# Sequence variants of a minibinder against an Actinoplanes I36 protein

The target is an Actinoplanes protein of peptidase inhibitor family I36. Its binding site combines loops, strands and a short helix, with nonpolar and charged side chains close together.

Target sequence: MRKNMIALTATTIMAAGAIPAVSASPAYADGRFGCDYPRVCFYLTSADWLARKPTSAFRDITRHFQKLGPRARYAYAAYNSRIDDSAWLEMSDGSQTCLGPDDTWFFDQADGPQTVIGVQIVDENECYRP

Starting minibinder, 86 residues: QSEEDLLADAVGAEIYRRMVDAGAFDDVSARPDDIIAAIRRFAAERLGGDESRLFTFRVDRHTYAFWVAANYDGRDVDNDPDEPRQ

Backbone model:
């Protein structure tokens, strides 16, 4: 009596069950776009943005621009998860722009050679630029 | 996601592969600005000069992203450091 023939049928069905239970992967159940409060998050590529996976984050209020590291330099997008603080962005041409609370910026502009090189989180909920 | 971004990603991946094959990163410091300069120099030499500035900026950025993915591990920490983690 060969039970292997019955087991082969069941094995085929169990092999299809190799689909992992990826429900534990909702480790993205943090802030908007995968960016936990009170961070300013950077997304190096459009794929990182679509996957809601920041490649870099900053959370400190500072008196000077913080130089972006390799995972944020030349980023595709940035998001400010802070509620009452703004983030100033230093651009490669020396100009500055501001990312208000809950704002998103996309650096992949059709006519913009500018790239982001620095970030400064300030204790000010409105973007003010003297 | 624009078609230009998808094209720049594909071209950037190819430029990255060619730079690795040519050893173009071997003598370049791991500073972002030095890596970008090496990418721009290699692309200018291999693509025959004047591409449009908009396309060139996109390709350079995408090539750089492939370099970062190959040289840095893991999720960022707060106040992202300048140096590669080993």
């Amino acid at each position: 009596m060969r039970k292997n023939m019955i087991a082969l049928t069941a094995t085929t069905i169990m092999a299809a069950g190799a689909i992992p239970a990826v429900s534990a992967s909702p480790a993205y159940a943090d802030g908007r776009f995968g960016c936990d409060y009170p961070r300013v998050c950077f997304y190096l590529t459009s794929a990182d943005w679509l996957a809601r996976k920041p490649t870099s984050a900053f959370r400190d209020i500072t008196r000077h621009f913080q130089k972006l590291g390799p995972r944020a330099r030349y980023a595709y997008a940035a998001y400010n998860s802070r509620i009452d603080d703004s983030a100033w962005l230093e651009m490669s041409d020396g100009s500055q722009t501001c990312l208000g609370p809950d704002d998103t910026w996309f650096f992949d502009q059709a006519d913009g050679p500018q790239t982001v090189i620095g970030v400064q989180i300030v204790d000010e909920n409105e973007c003010y630029r003297p | 996601q624009s078609e230009e971004d998808l094209l720049a990603d594909a071209v950037g991946a190819e430029i990255y592969r060619r730079m690795v094959d040519a050893g173009a990163f071997d003598d370049v410091s791991a500073r972002p600005d030095d890596i970008i300069a090496a990418i721009r120099r290699f692309a200018a030499e291999r693509l025959g000069g004047d591409e449009s500035r908009l396309f060139t900026f996109r390709v350079d950025r995408h090539t750089y992203a492939f370099w970062v993915a190959a040289n840095y591990d893991g999720r960022d920490v707060d106040n992202d450091p300048d140096e590669p983690r080993q």

The binder initially meets the target through three helices and its loops, notably the one following helix 3. All structures are computed, and every change in binding is a prediction rather than a measurement. Each round mutates the incumbent, the best binder so far, and is compared with it.

## Round 1: Leu54→Phe

Leu54, in binder helix 3, rests against target Ala110. Phenylalanine here is predicted to destabilize the complex greatly, and leucine stays. The variant cannot be placed reliably, so its contacts are unknown; the rigid ring may fit poorly where leucine sits.

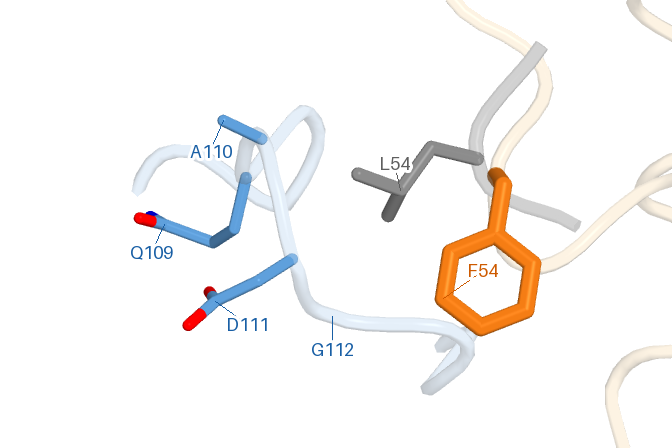
Leu54→Phe overlaid on the earlier pose, with the old side chain gray, the new one orange and target Gln109, Ala110, Asp111 and Gly112 blue. The close-ups each come from a single predicted structure, whose polar contacts are dashed; the text counts only contacts that most of the models share.

## Round 2: Arg31→Val and Phe57→Asn

Binder loop residue Arg31 lies near the like charge of target Lys67, while Phe57 in helix 3 contacts target Pro113. The pair scores far below the incumbent and is dropped. No dependable arrangement emerges. Losing the aromatic contact with proline may outweigh any relief of repulsion, although the two effects are not separated.

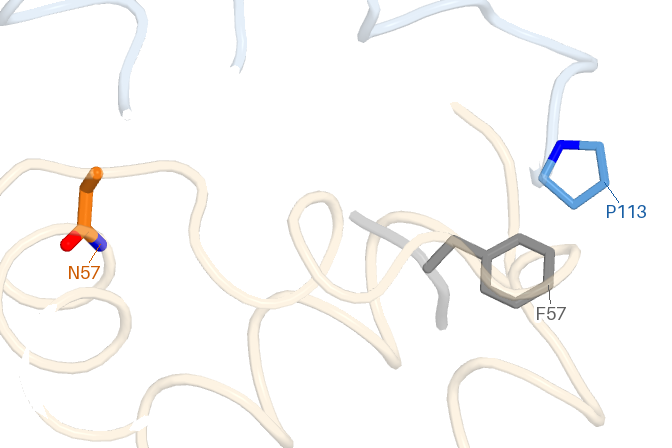
Phe57→Asn overlaid on the earlier pose beside target Pro113.

## Round 3: Pro32→Trp and Val77→Tyr

Pro32, in binder helix 2, sits against target Pro70 and Arg73, and binder loop residue Val77 grazes target Ala57. Together the mutations are predicted to destabilize the complex severely, and neither is kept. The binding geometry becomes uncertain. Both add bulk, and this round alone cannot assign the loss to either.

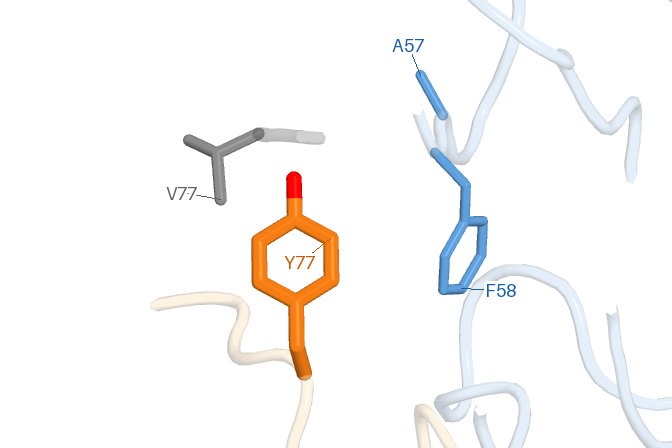
Val77→Tyr overlaid on the earlier pose near target Ala57 and Phe58.

## Round 4: Pro32→Trp

Tryptophan alone now replaces the binder proline that contacts target Pro70 and Arg73. The variant scores far below the incumbent and is discarded. Its placement is again unresolved, so this mutation suffices for a large loss. Compact proline probably suits both the start of the helix and the available space.

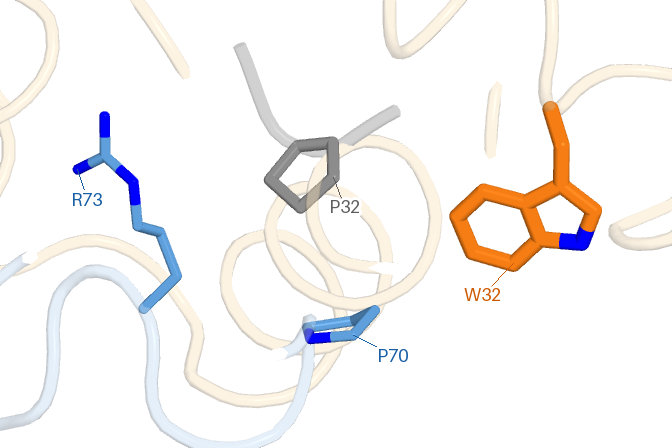
Pro32→Trp on the earlier pose with target Pro70 and Arg73.

## Round 5: Asp76→Val

Asp76, in the binder loop after helix 3, only brushes target Arg71. Valine is predicted to stabilize the complex, and this variant becomes the incumbent.

Val76 lies against target Pro54, Ser56 and Ala57, suggesting that a branched nonpolar group suits this strand region better than a carboxylate, which is costly to remove from water. Elsewhere, binder Gln1 and Asp82 gain packing with target Leu50 and Lys67, respectively, and binder Asp33 hydrogen-bonds to target Tyr74. Target Asp108 loses its salt bridge and packing with binder Arg61, but also its proximity to the like-charged binder Asp5.

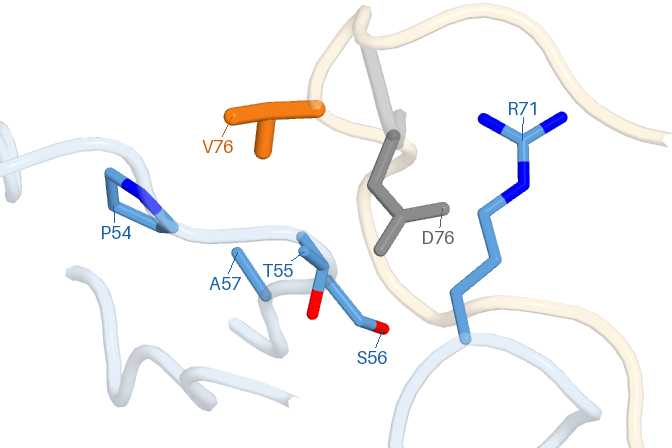
Asp76→Val with target Pro54, Thr55, Ser56, Ala57 and Arg71.

## Round 6: Tyr64→His

Tyr64, in binder helix 3, nestles among target Leu44, Pro70 and Tyr74 and hydrogen-bonds to the Pro70 backbone. Histidine scores far below the incumbent, so tyrosine remains. The modelled complex is too uncertain to inspect, but a smaller, more polar ring probably cannot reproduce both the packing and the hydroxyl's reach.

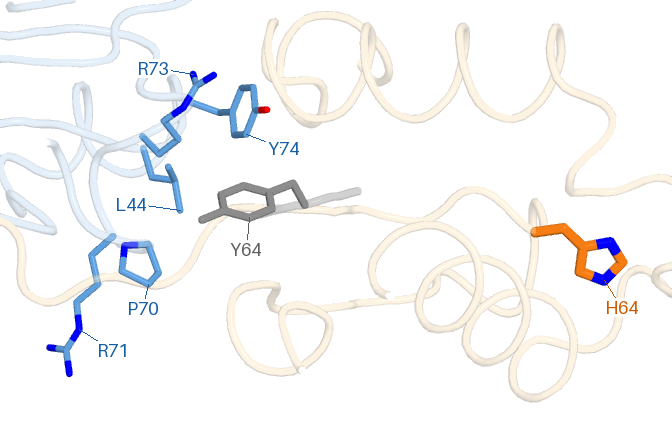
Tyr64→His on the earlier pose among target Leu44, Pro70 and Tyr74.

## Round 7: Tyr64→Glu

Glutamate replaces the same binder tyrosine, whose ring touches target Leu44, Pro70 and Tyr74. The mutation is predicted to destabilize the complex sharply and is rejected. No trustworthy pose results. A carboxylate likely suits this nonpolar patch poorly, and it cannot donate a hydrogen bond to a backbone carbonyl.

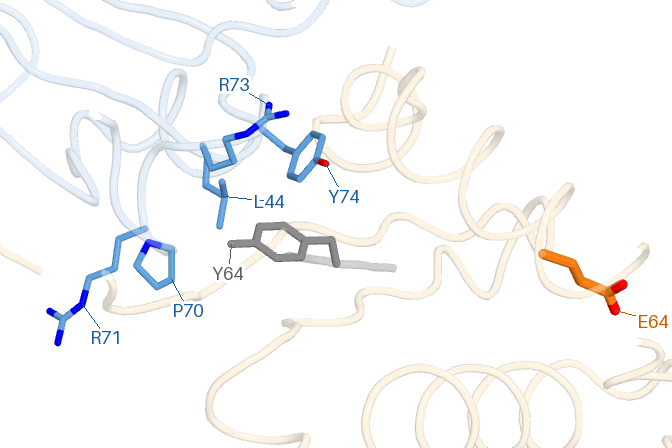
Tyr64→Glu on the earlier pose beside target Leu44, Pro70 and Tyr74.

## Round 8: Phe57→Tyr and Tyr72→Ala

Binder Phe57 meets target Pro113 from helix 3, and binder loop residue Tyr72 covers target Pro70 and Arg71. This variant scores far below the incumbent and is set aside. Its orientation on the target is unclear. Removing the ring at position 72 is a plausible cause, though the added hydroxyl at 57 may also contribute.

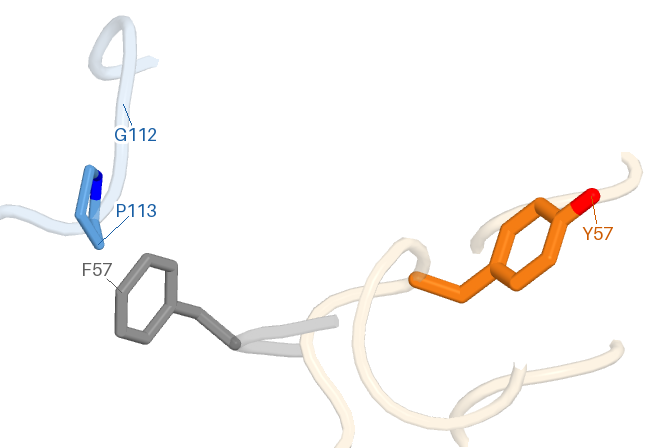
Phe57→Tyr overlaid on the earlier pose near target Gly112 and Pro113.

## Round 9: Arg61→Glu and Asp82→Gln

In the incumbent, Arg61 of helix 3 leans on target Tyr74, and loop residue Asp82 on target Lys67. A large destabilization is predicted for the pair, and the incumbent stands. New contacts cannot be read reliably. Reversing the charge near target Asp108 or neutralizing the one beside Lys67 could each be costly.

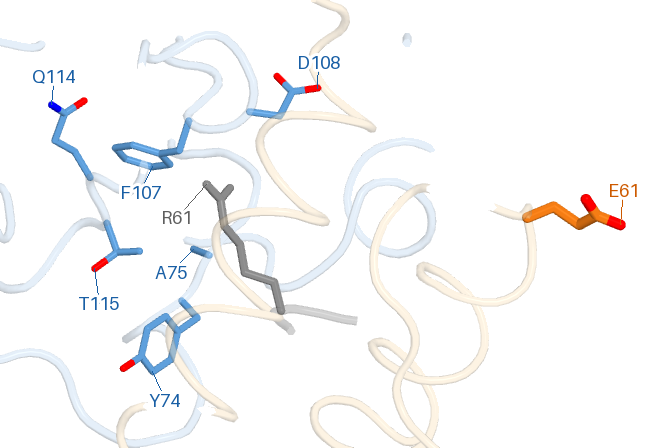
Arg61→Glu on the earlier pose with target Tyr74, Ala75, Phe107 and Asp108.

## Round 10: Asp80→Ala

Binder loop residue Asp80 makes glancing contact with target Ser56, Phe58, Lys67 and Gly69 through Arg71. Alanine scores below the incumbent and is not retained.

The binder shifts, leaving Ala80 just within reach of target Phe58. Binder Val76 gains packing with target Thr55, while binder Val77 and Asp82 lose theirs with target Arg71 and Lys67, respectively. The aspartate may help position the loop near these basic residues.

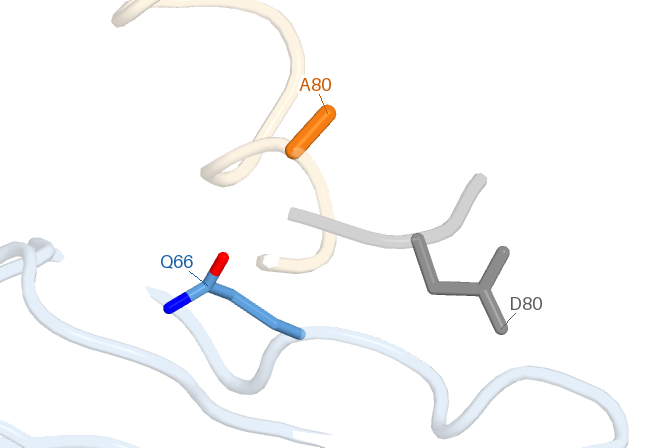
Asp80→Ala near target Gln66, with the old binder overlaid on the new pose.

## Round 11: Leu54→Lys

Leu54 in helix 3 has no persistent target partner in the present incumbent. Lysine is predicted to destabilize the complex greatly, and leucine is kept. The variant has no well-defined pose, and contacts do not explain the loss. Taken with the phenylalanine result, it suggests that both leucine's shape and its nonpolar character matter.

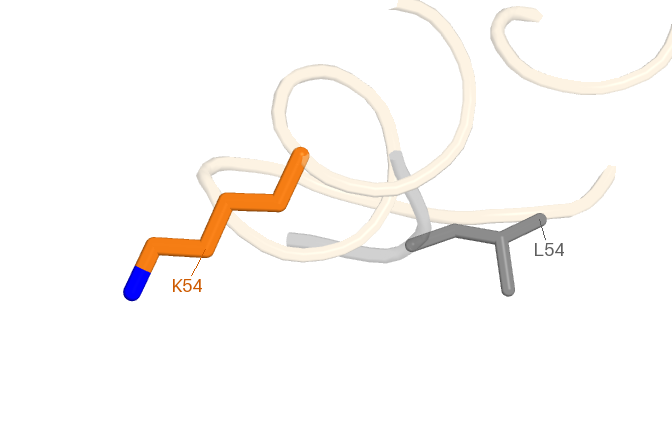
Leu54→Lys on the earlier pose, with no target residue close enough to draw.

## Round 12: Tyr64→Ile and Arg85→Trp

Binder Tyr64 contacts target Leu44, Pro70 and Tyr74, whereas Arg85, in the binder's terminal loop, makes no consistent contact. The combination scores far below the incumbent and is dropped. It cannot be positioned with confidence. Losing the tyrosine ring and its hydrogen bond would fit the earlier results at position 64, but neither mutation is isolated here.

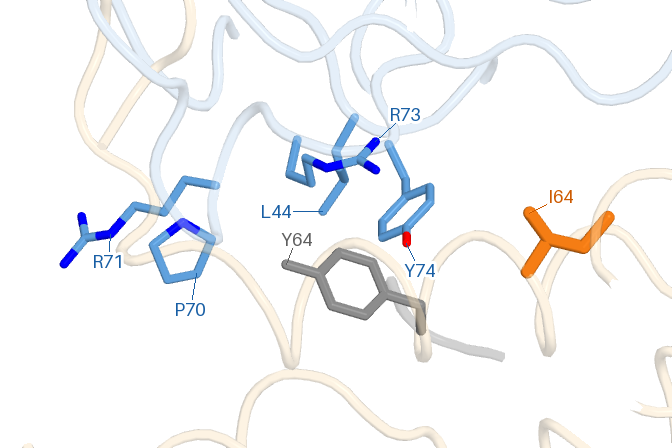
Tyr64→Ile on the earlier pose among target Leu44, Pro70 and Tyr74.

## Round 13: Asp73→Pro and Asn79→Asp

In the binder loop, Asp73 forms a salt bridge with target Arg71. Binder Asn79 rests on target Phe58 and hydrogen-bonds to target Asp60 and the backbones of Ala57 and Arg59. The mutations are predicted to destabilize the complex strongly, and neither is adopted.

Pro73 has no lasting contact, and Asp79 keeps the backbone bond to target Ala57 but now places a negative charge beside Asp60. Binder Asp33, Arg58 and Val77 also lose interactions with target Tyr74, Asp108 and Arg71, respectively. Charge repulsion and the missing salt bridges may all contribute.

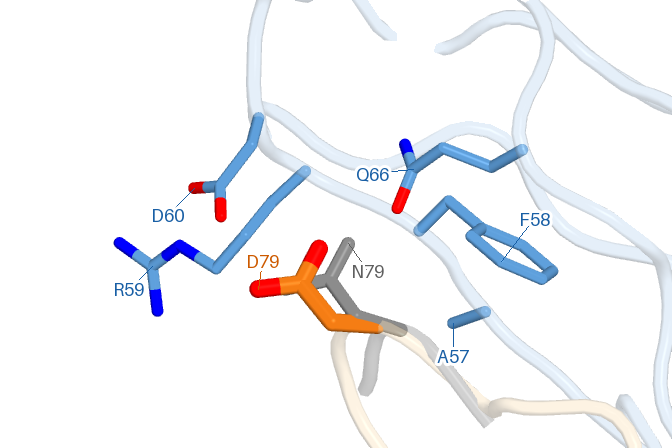
Asn79→Asp with target Ala57, Phe58, Arg59, Asp60 and Gln66.

## Round 14: Gln1→Tyr and Asp78→Gly

The binder's terminal Gln1 hydrogen-bonds to target Ser46 and touches Leu50, while its loop residue Asp78 forms salt bridges with target Arg39 and Arg59. The variant scores far below the incumbent and is rejected. Its binding mode is uncertain. Glycine cannot pair with the arginines and may loosen the loop, although an effect of Tyr1 is not excluded.

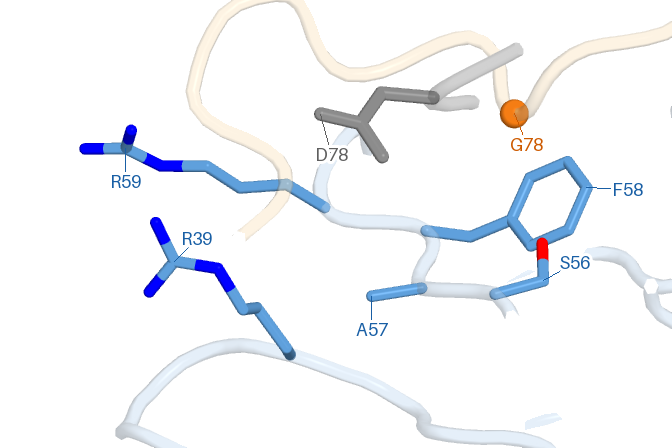
Asp78→Gly with target Arg39 and Ser56 through Arg59.

## Round 15: Asp9→Glu and Arg85→Trp

Neither Asp9 in binder helix 1 nor Arg85 in the terminal loop consistently touches the target. The pair is predicted to stabilize the complex greatly, and both mutations enter the incumbent.

Glu9 and Trp85 also lack stable target partners, so direct contacts do not explain the gain, and neither can be credited alone. Binder Gln1 gains packing with target Ala47, and binder Leu54 with target Asp108 and Pro113. Binder Arg61, Val76 and Val77 lose packing with target Tyr74, Pro54 and Arg71, respectively. An indirect effect on the binder's conformation is possible.

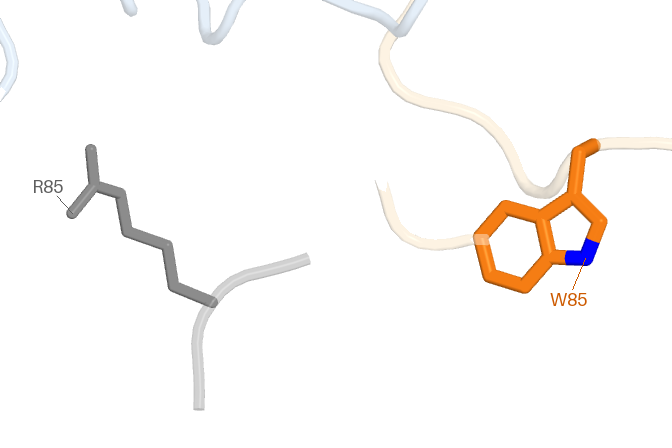
Arg85→Trp with the old binder overlaid on the new pose and no target residue near enough to draw.

## Round 16: Arg53→Val

Arg53, in binder helix 3, lies against target Pro113. With valine the design scores far below the incumbent, so arginine stays. No credible pose is obtained. Valine may be too short to reach the proline, and its β-branched side chain is generally less favorable in a helix.

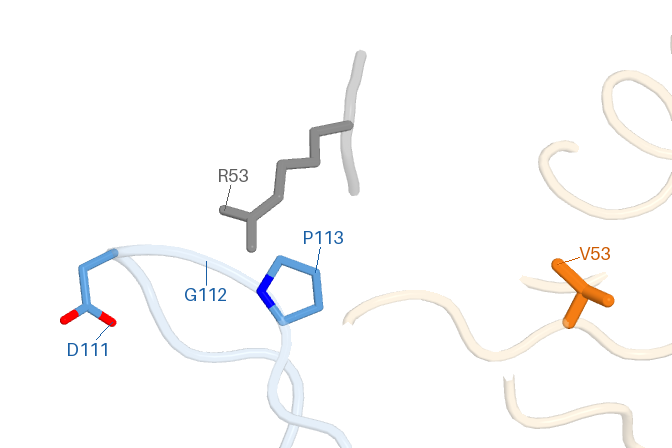
Arg53→Val on the earlier pose beside target Asp111, Gly112 and Pro113.

## Round 17: Val76→Leu and Asn79→Leu

In the binder loop, Val76 now contacts target Thr55, Ser56 and Ala57, while Asn79 hydrogen-bonds to target Ala57, Arg59 and Asp60. The two leucines are predicted to destabilize the complex severely and are not kept. The interface is left unresolved. Leu79 cannot make the amide's hydrogen bonds, and Leu76 may be too large; either could account for the loss.

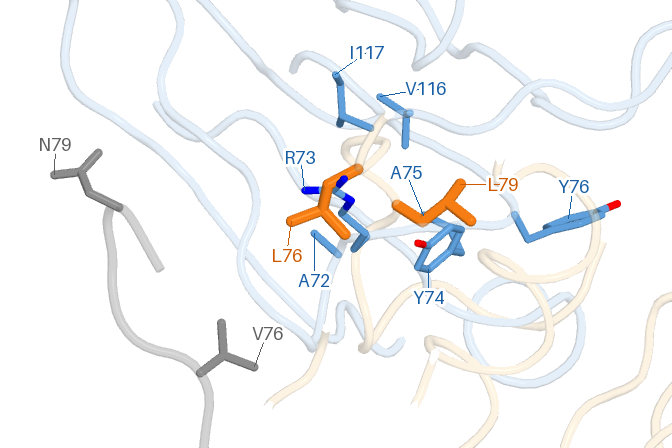
Val76→Leu and Asn79→Leu overlaid on the earlier pose, with target Ala72 through Tyr76, Val116 and Ile117.

## Round 18: Val76→Ala

Alanine shortens binder Val76, which lies along target Thr55, Ser56 and Ala57. The variant scores below the incumbent, and valine is retained.

Ala76 packs only against target Pro54. Binder Val77 gains a backbone hydrogen bond with target Ala57, but binder Arg61 loses its bond to the target Ala75 backbone, and binder Asn79 loses its packing with target Asp60 and its bond to that residue's backbone. Valine's extra methyl groups probably help seat the loop along the strand.

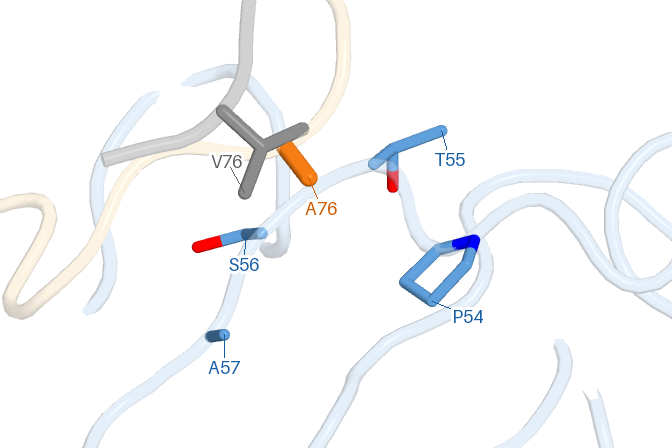
Val76→Ala with target Pro54, Thr55, Ser56 and Ala57.

## The final design and what the predictions favor

The best design is the round 15 variant, which carries Asp9→Glu, Asp76→Val and Arg85→Trp and scores far above the start.

Final sequence: QSEEDLLAEAVGAEIYRRMVDAGAFDDVSARPDDIIAAIRRFAAERLGGDESRLFTFRVDRHTYAFWVAANYDGRVVDNDPDEPWQ

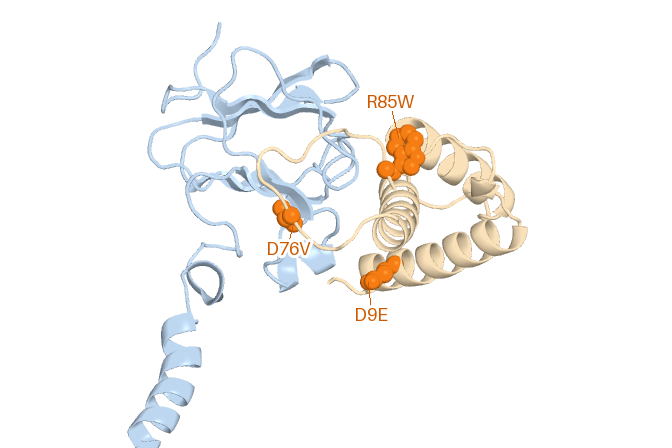
The final complex, with the target pale blue, the binder pale orange and side chains that differ from the start as orange spheres.

The predictions favor closely fitted packing from the binder's helices. Tyrosine at binder position 64 covers target Leu44, Pro70 and Tyr74 while donating a hydrogen bond to the Pro70 backbone, with compact binder Pro32 and aromatic Tyr72 alongside. Binder Arg53, Leu54 and Phe57 gather around target Pro113. In the final model, binder Asp33 pairs with target Arg73, and binder Arg58 and Arg61 with target Asp108.

Along target Thr55 through Asp60, they favor a binder loop with a modest nonpolar side chain at 76, an acid at 78 facing target Arg39 and Arg59, a neutral amide at 79, and aspartate at 80, which in the final model bonds to target Ser56 and Arg71. Support for binder positions 57, 61, 72, 78 and 79 comes only from modelled contacts and paired mutations. Glu9 and Trp85 are likewise favored as a pair, for reasons the contacts leave open.

The predictions disfavor tryptophan at binder position 32, valine at 53, an aromatic ring or positive charge at 54, loss of the tyrosine at 64, and trimming 76 or 80 to alanine. Less certainly, they argue against placing an acid beside target Asp60 or removing the one that faces target Arg39 and Arg59.